Interviewer: The target is a cAMP-binding protein from Paenibacillaceae, possibly just one domain of it.

Target sequence: MNDNKNWALSQHSMFKDLSEKDLNELDQIALFNHYEMIPINTVIQTPGSAKEGLFFLKQGKIRLYKISPEGKQYTIGILGNGSMYGSLNMLSFNTDNLYMETMIDTFICGVKKEPFEQFLIQRPELGMKFLKELSARIKERDEMLEALALGSLQDRILYLLLKLAVKYGIPKEEGFVLIDIHITHQDVANMVAATREAVTIVLKRMINLGLIRTGRKEIMIHLEQVEKCMEGKFS

Starting minibinder: MSKERFELIEEIEELEEKLLKELIKILKKLLKAFKKKKNGSGDGPNGDDEEFLEYAQKQVEYLKKRLERQQKLIKRFRKRRRRR

Designer: Every structure and binding outcome here comes from computation rather than experiment.

Interviewer: Is predicted binding preserved, improved or reduced following the binder changes R5V and L19Q?

Designer: Reduced, and the complex cannot be modelled reliably. Both positions lie on the binder's first helix. Arg5 hydrogen-bonds to the backbone of target Leu148 and Leu150, which valine's side chain cannot do. Leu19 rests against target Phe93, Asn94, Ile138 and Arg141, where glutamine may be too polar. Either change could be responsible.

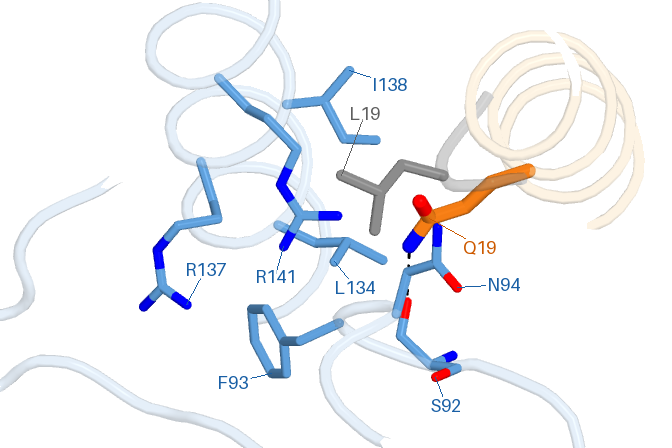
L19Q near target Phe93, Ile138 and Arg141, with the old side chain gray, the new one orange and target residues blue. Here and below, any dashes link polar atoms that lie close in one sampled model; some don't hold up in repeat predictions, and the text doesn't count them.

Interviewer: Is predicted binding preserved in the variant with E4P, L8M and K37R?

Designer: Preserved and improved. Flexible Met8 keeps leucine's contacts with target Tyr74 and Leu148 and also reaches Met191 and Ala193. Arg37 forms a salt bridge with target Glu125, which lysine lacked. Pro4 gives up glutamate's contact with target Lys72, while binder Lys3 pairs with target Glu70. The credit cannot be divided, and all three changes enter the working design.

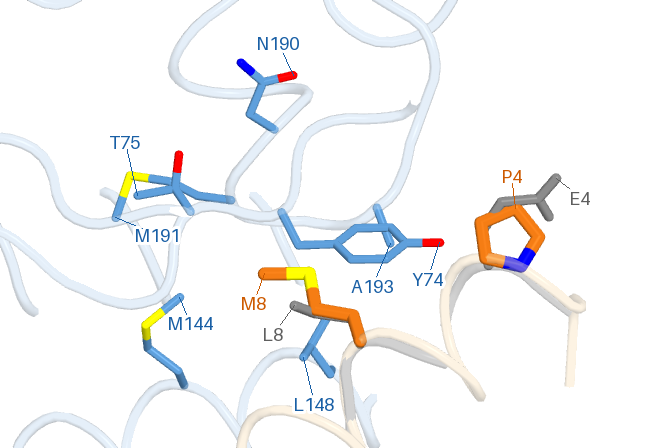
L8M and E4P, with target Tyr74, Leu148, Met191 and Ala193.

Interviewer: Is L19I expected to improve binding, or is it a liability?

Designer: It's a serious liability, leaving no trustworthy model of the complex. Leu19 now sits among target Phe93, Arg137, Ile138 and Arg141. Isoleucine is just as hydrophobic but branches closer to the backbone, so this site appears to select for shape as well.

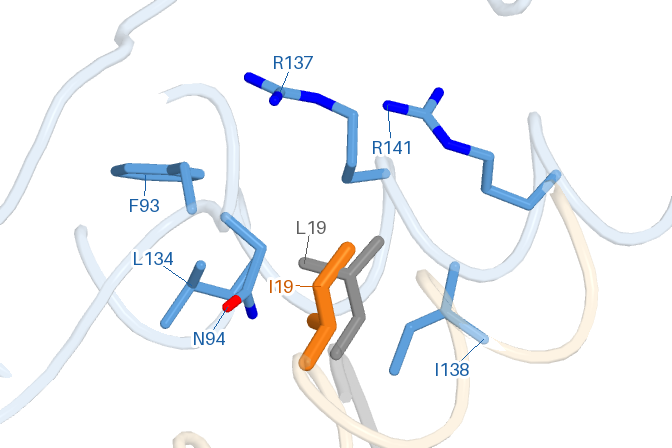
L19I beside target Phe93, Arg137, Ile138 and Arg141.

Interviewer: What is the expected affinity change for E22I?

Designer: A large decrease, with the binder's placement uncertain. Glu22 lies against Ser92 in a target loop and hydrogen-bonds to its backbone. Isoleucine's side chain cannot make that bond, which may explain the loss.

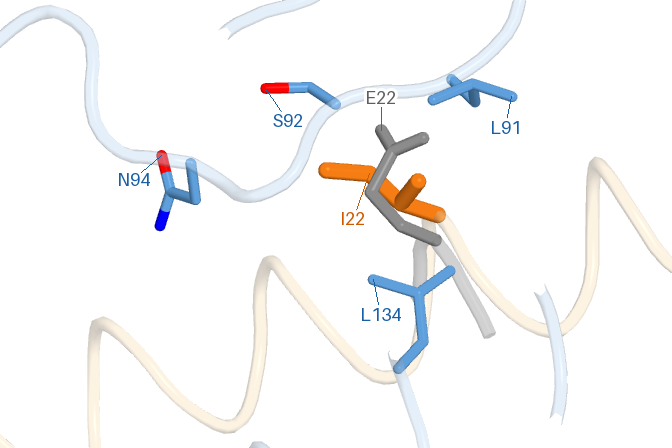
E22I beside target Leu91, Ser92 and Asn94.

Interviewer: Does M8F preserve, improve or reduce predicted binding?

Designer: It reduces it sharply, and no convincing bound arrangement emerges. Met8 fits between target Tyr74, Leu148, Met191 and Ala193. That space accommodates leucine or methionine, but a broad, rigid ring probably cannot adapt to it.

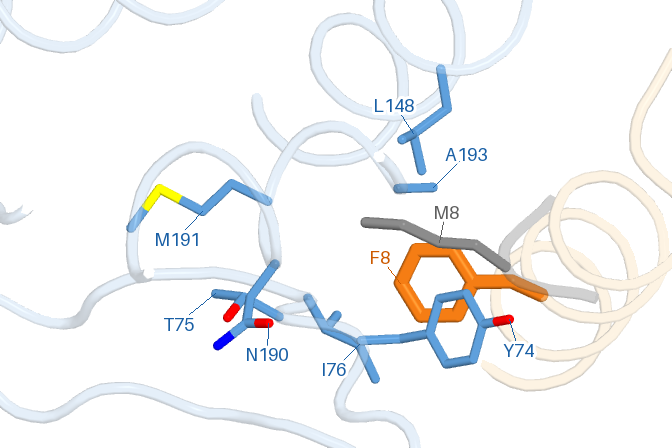
M8F among target Tyr74, Leu148, Met191 and Ala193.

Interviewer: Is modelled binding preserved with L23A?

Designer: Yes, essentially preserved. Leu23 touches Leu131, Leu134 and Ile138 on a target helix, and alanine retains only Leu134. Binder Leu27 and Phe52 pick up contacts elsewhere, perhaps compensating. Leucine's bulk seems dispensable here, though the working design stays as it is.

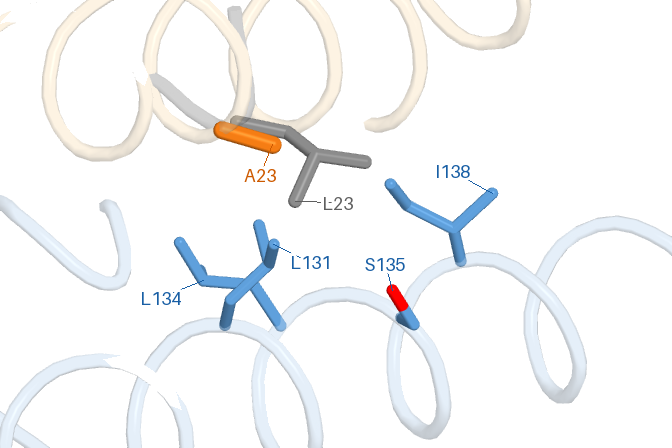
L23A facing target Leu131, Leu134 and Ile138.

Interviewer: Does I12A help predicted binding, or is it a liability?

Designer: It's a major liability, and the binder no longer docks with any certainty. Ile12 nestles against target Arg141, Met144 and Leu145. Alanine's methyl group probably leaves too much of that space empty.

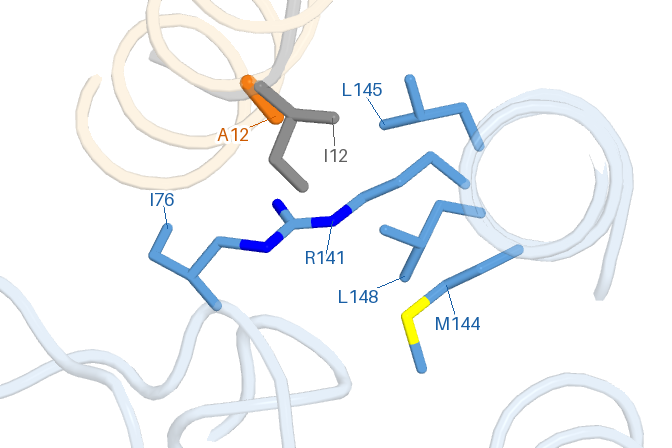
I12A facing target Arg141, Met144 and Leu145.

Interviewer: What affinity change is expected for E22L with L27Y?

Designer: A large decrease, without a dependable structure. Leucine at 22 removes the hydrogen bond to target Ser92, as isoleucine did. Tyrosine puts a bigger, more polar group where Leu27 meets target Leu131. Losing Glu22 might suffice, so tyrosine's own effect is unknown.

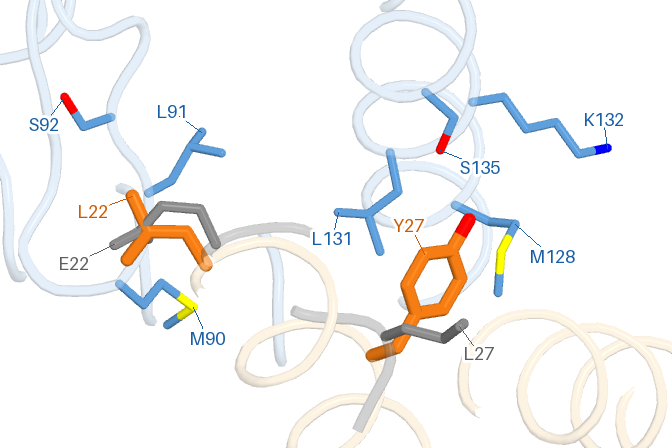
E22L and L27Y, with target Ser92, Met128 and Leu131.

Interviewer: Is predicted binding preserved, improved or reduced following R5W?

Designer: Greatly reduced, with the bound position unresolved. Arg5 lies against target Ala193 and Arg156, despite sharing the latter's charge. Its hydrogen bonds to the target backbone at Leu148 and Leu150 apparently outweigh that repulsion, and tryptophan is unlikely to reproduce them.

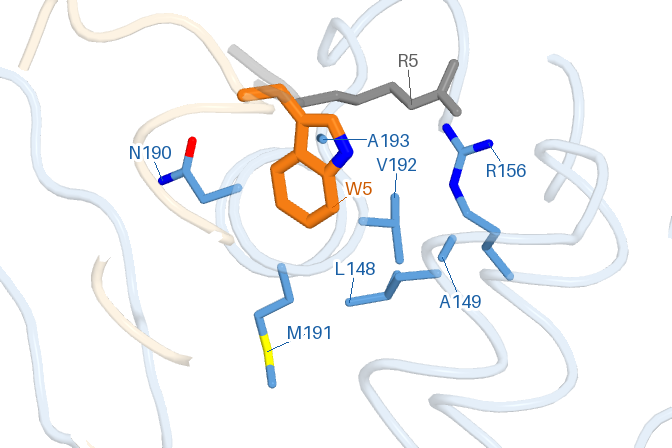
R5W near target Leu148, Arg156 and Ala193.

Interviewer: Does the E13S variant preserve predicted binding?

Designer: It preserves and improves it, so Ser13 joins the working design. Glu13 leans on target Leu145, whereas serine only grazes it. No new contact explains the gain, although removing a charge beside a hydrophobic residue could help.

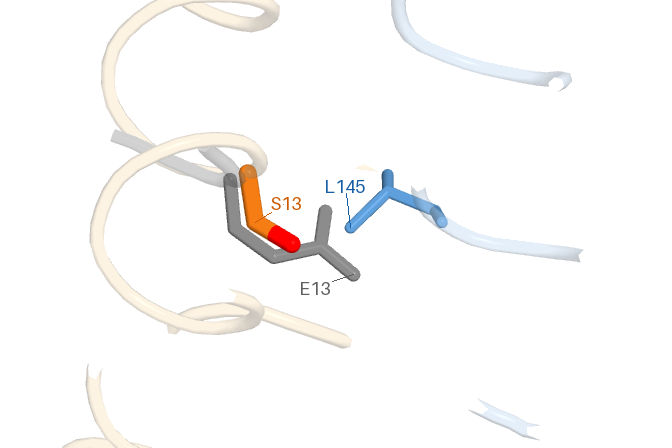
E13S beside target Leu145.

Interviewer: Are E7V, K25G and R66K together a predicted improvement or a liability?

Designer: Neither; they're neutral, and none is kept. Val7 still touches target Tyr74, losing glutamate's hydrogen bond to it but also the like-charge encounter with target Glu70. Gly25 gives up only a faint contact with target Met90. On the binder's second helix, lysine at 66 maintains arginine's salt bridge to target Asp142.

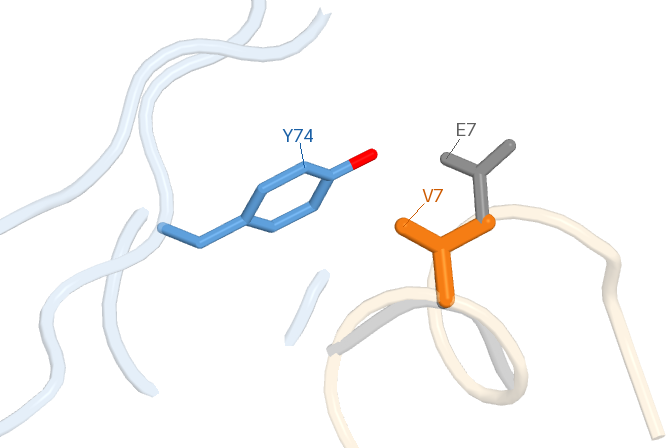
E7V beside target Tyr74.

Interviewer: What is the expected affinity change for R5M, L20I and K25H?

Designer: A steep decrease, and the modelled complex is unreliable. Methionine is long and flexible, but lacks arginine's hydrogen-bond donors for the target backbone. The other changes alter Leu20, which touches target Ile138, and Lys25, which skims target Met90. Given R5W, I suspect position 5, but this variant doesn't isolate it.

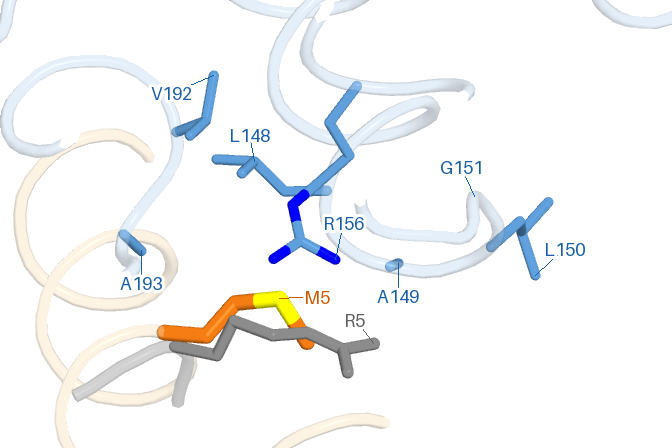
R5M near target Leu148, Leu150 and Arg156.

Interviewer: Does predicted binding hold, rise or fall following K29F?

Designer: It rises. Lys29 hardly reaches target Met90, while phenylalanine settles against both Met90 and Ile121. The ring probably covers a hydrophobic patch that a charged side chain left underused. Phe29 goes into the working design.

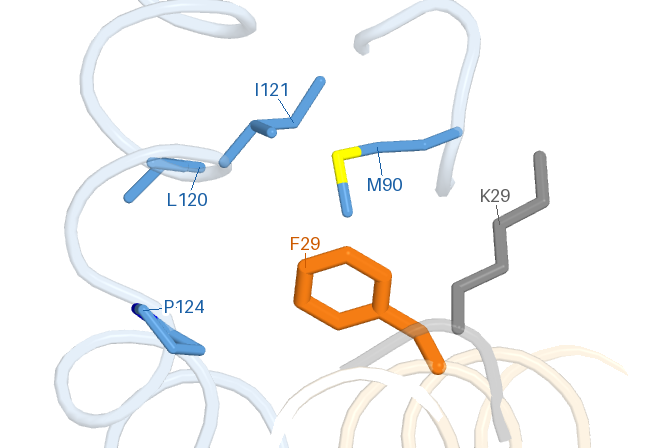
K29F beside target Met90, Ile121 and Pro124.

Interviewer: Is predicted binding preserved with L15Q and A33P?

Designer: No, it's reduced. Gln15 still meets target Ile76, but brings a polar group to a hydrophobic partner. Pro33 loses alanine's contact with target Pro124, and binder Arg37 loses its salt bridge to target Glu125. Proline may distort this end of the first helix, though either change could contribute.

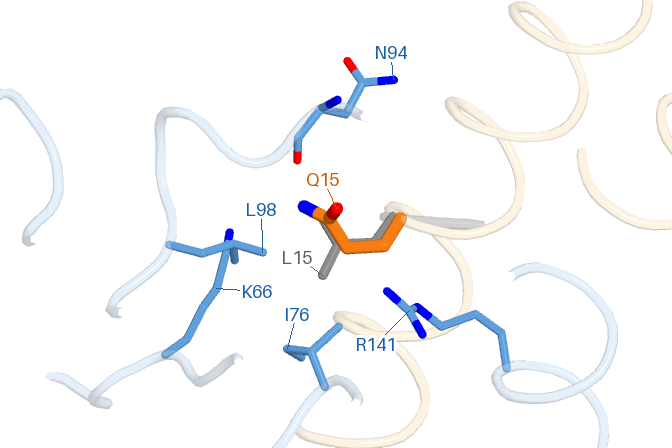
L15Q near target Lys66, Ile76 and Leu98.

Interviewer: Is I26F expected to improve binding, or is it a liability?

Designer: Neither; it's neutral. Ile26 contacts target Leu131, and phenylalanine extends that to Met90, Leu91, Gly127 and Phe130. There is evidently room for a ring, but the contacts don't explain why it brings no gain. The working design keeps isoleucine.

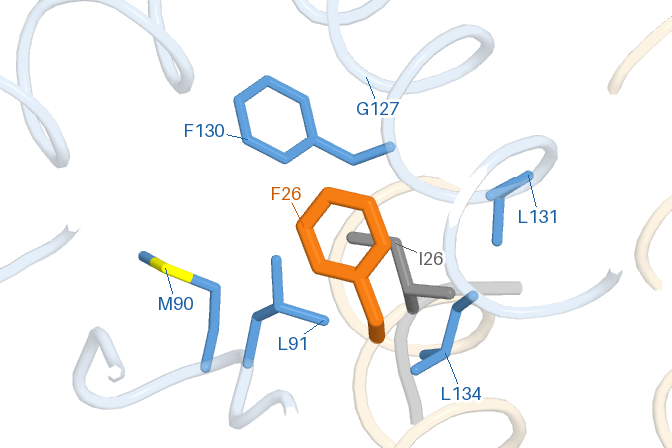
I26F among target Met90, Leu91, Phe130 and Leu131.

Interviewer: What affinity change is expected from M8T, E22Q and L23W?

Designer: A large decrease, with no credible docked structure. Threonine is shorter and more polar than Met8, so it probably cannot span target Tyr74 to Met191. Glutamine removes Glu22's charge beside target Ser92, and tryptophan may crowd target Leu131, Leu134 and Ile138. These effects cannot be separated.

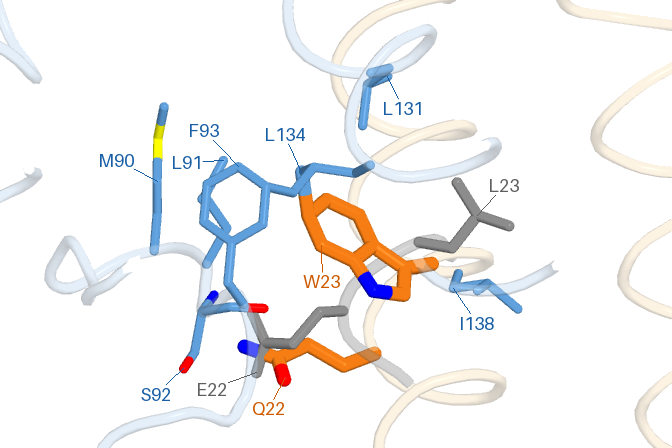
L23W and E22Q, with target Ser92, Leu131, Leu134 and Ile138.

Interviewer: Is modelled binding preserved, improved or reduced following L19H and R66V?

Designer: Greatly reduced. His19 keeps target Phe93 and Ile138 and adds Leu134, but loses leucine's contacts with Arg137 and Arg141. Val66 cannot form the salt bridge to target Asp142, although binder Arg69 takes it over. That replacement, along with L19I, points toward position 19 without proving it.

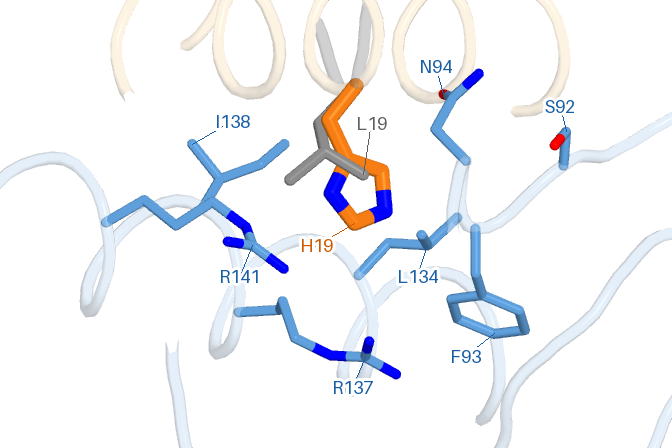
L19H among target Phe93, Leu134, Arg137 and Ile138.

Interviewer: Is predicted binding preserved in the variant with I12V and L23K?

Designer: Preserved and improved, so both are carried forward. Val12 retains isoleucine's contacts with target Arg141, Met144 and Leu145, apparently supplying the bulk that alanine lacked. Lys23 gives up target Leu134, but its carbon chain still lies along Leu131 and Ile138 while its tip hydrogen-bonds to Ser135. Binder Glu16 also leaves target Ile138 and gains a hydrogen bond to Asp142's backbone. Neither change can claim the gain alone.

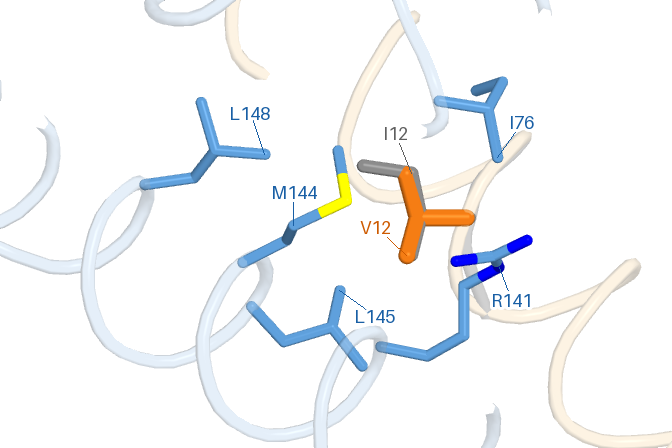
I12V facing target Arg141, Met144 and Leu145.

Interviewer: Which design is best overall?

Designer: That last variant, carrying E4P, L8M, I12V, E13S, L23K, K29F and K37R. Its interface is modelled confidently, and its predicted binding is far better than the starting design's.

Final sequence: MSKPRFEMIEEVSELEEKLLKEKIKILKFLLKAFKKRKNGSGDGPNGDDEEFLEYAQKQVEYLKKRLERQQKLIKRFRKRRRRR

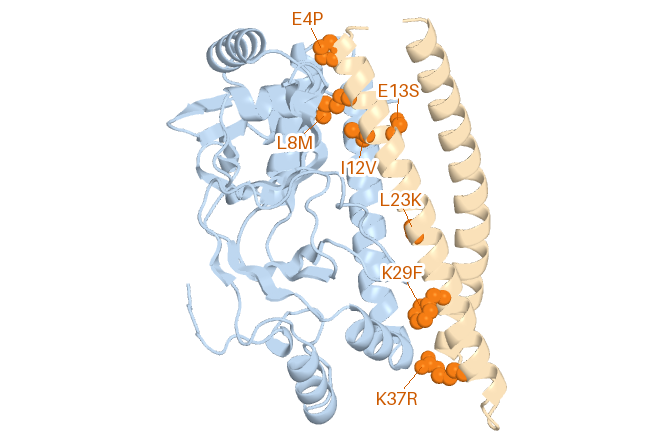
The whole final complex, with the target pale blue, the binder pale orange and the side chains that differ from the start as orange spheres.

Interviewer: What does this target want from a binder?

Designer: The predictions favor a long helix with closely fitted hydrophobic side chains. That means flexible methionine at binder position 8, reaching target Tyr74 and Met191, valine or isoleucine at 12 against target Met144 and Leu145, and leucine at 19 beside target Ile138. Phenylalanine at 29 suits the patch around target Met90 and Ile121.

They also favor polar anchors to the target's backbone, with binder Arg5 bonding to Leu148 and Leu150 and binder Glu22 to Ser92. The second helix contributes Phe52 against target Met128 and a positive charge at 66 for target Asp142. Small, uncharged serine is preferred to glutamate at 13. There is more freedom at 23, which accepts alanine or a lysine reaching target Ser135, and at 26, which accepts a ring.

The changes to avoid are hydrophobic replacements for Arg5 or Glu22, phenylalanine at 8, alanine at 12 and even isoleucine at 19. Glutamine at 15 and proline at 33 are suspect too, though only as a pair. Throughout, the predictions favor the right shape and hydrogen-bonding partners over sheer bulk.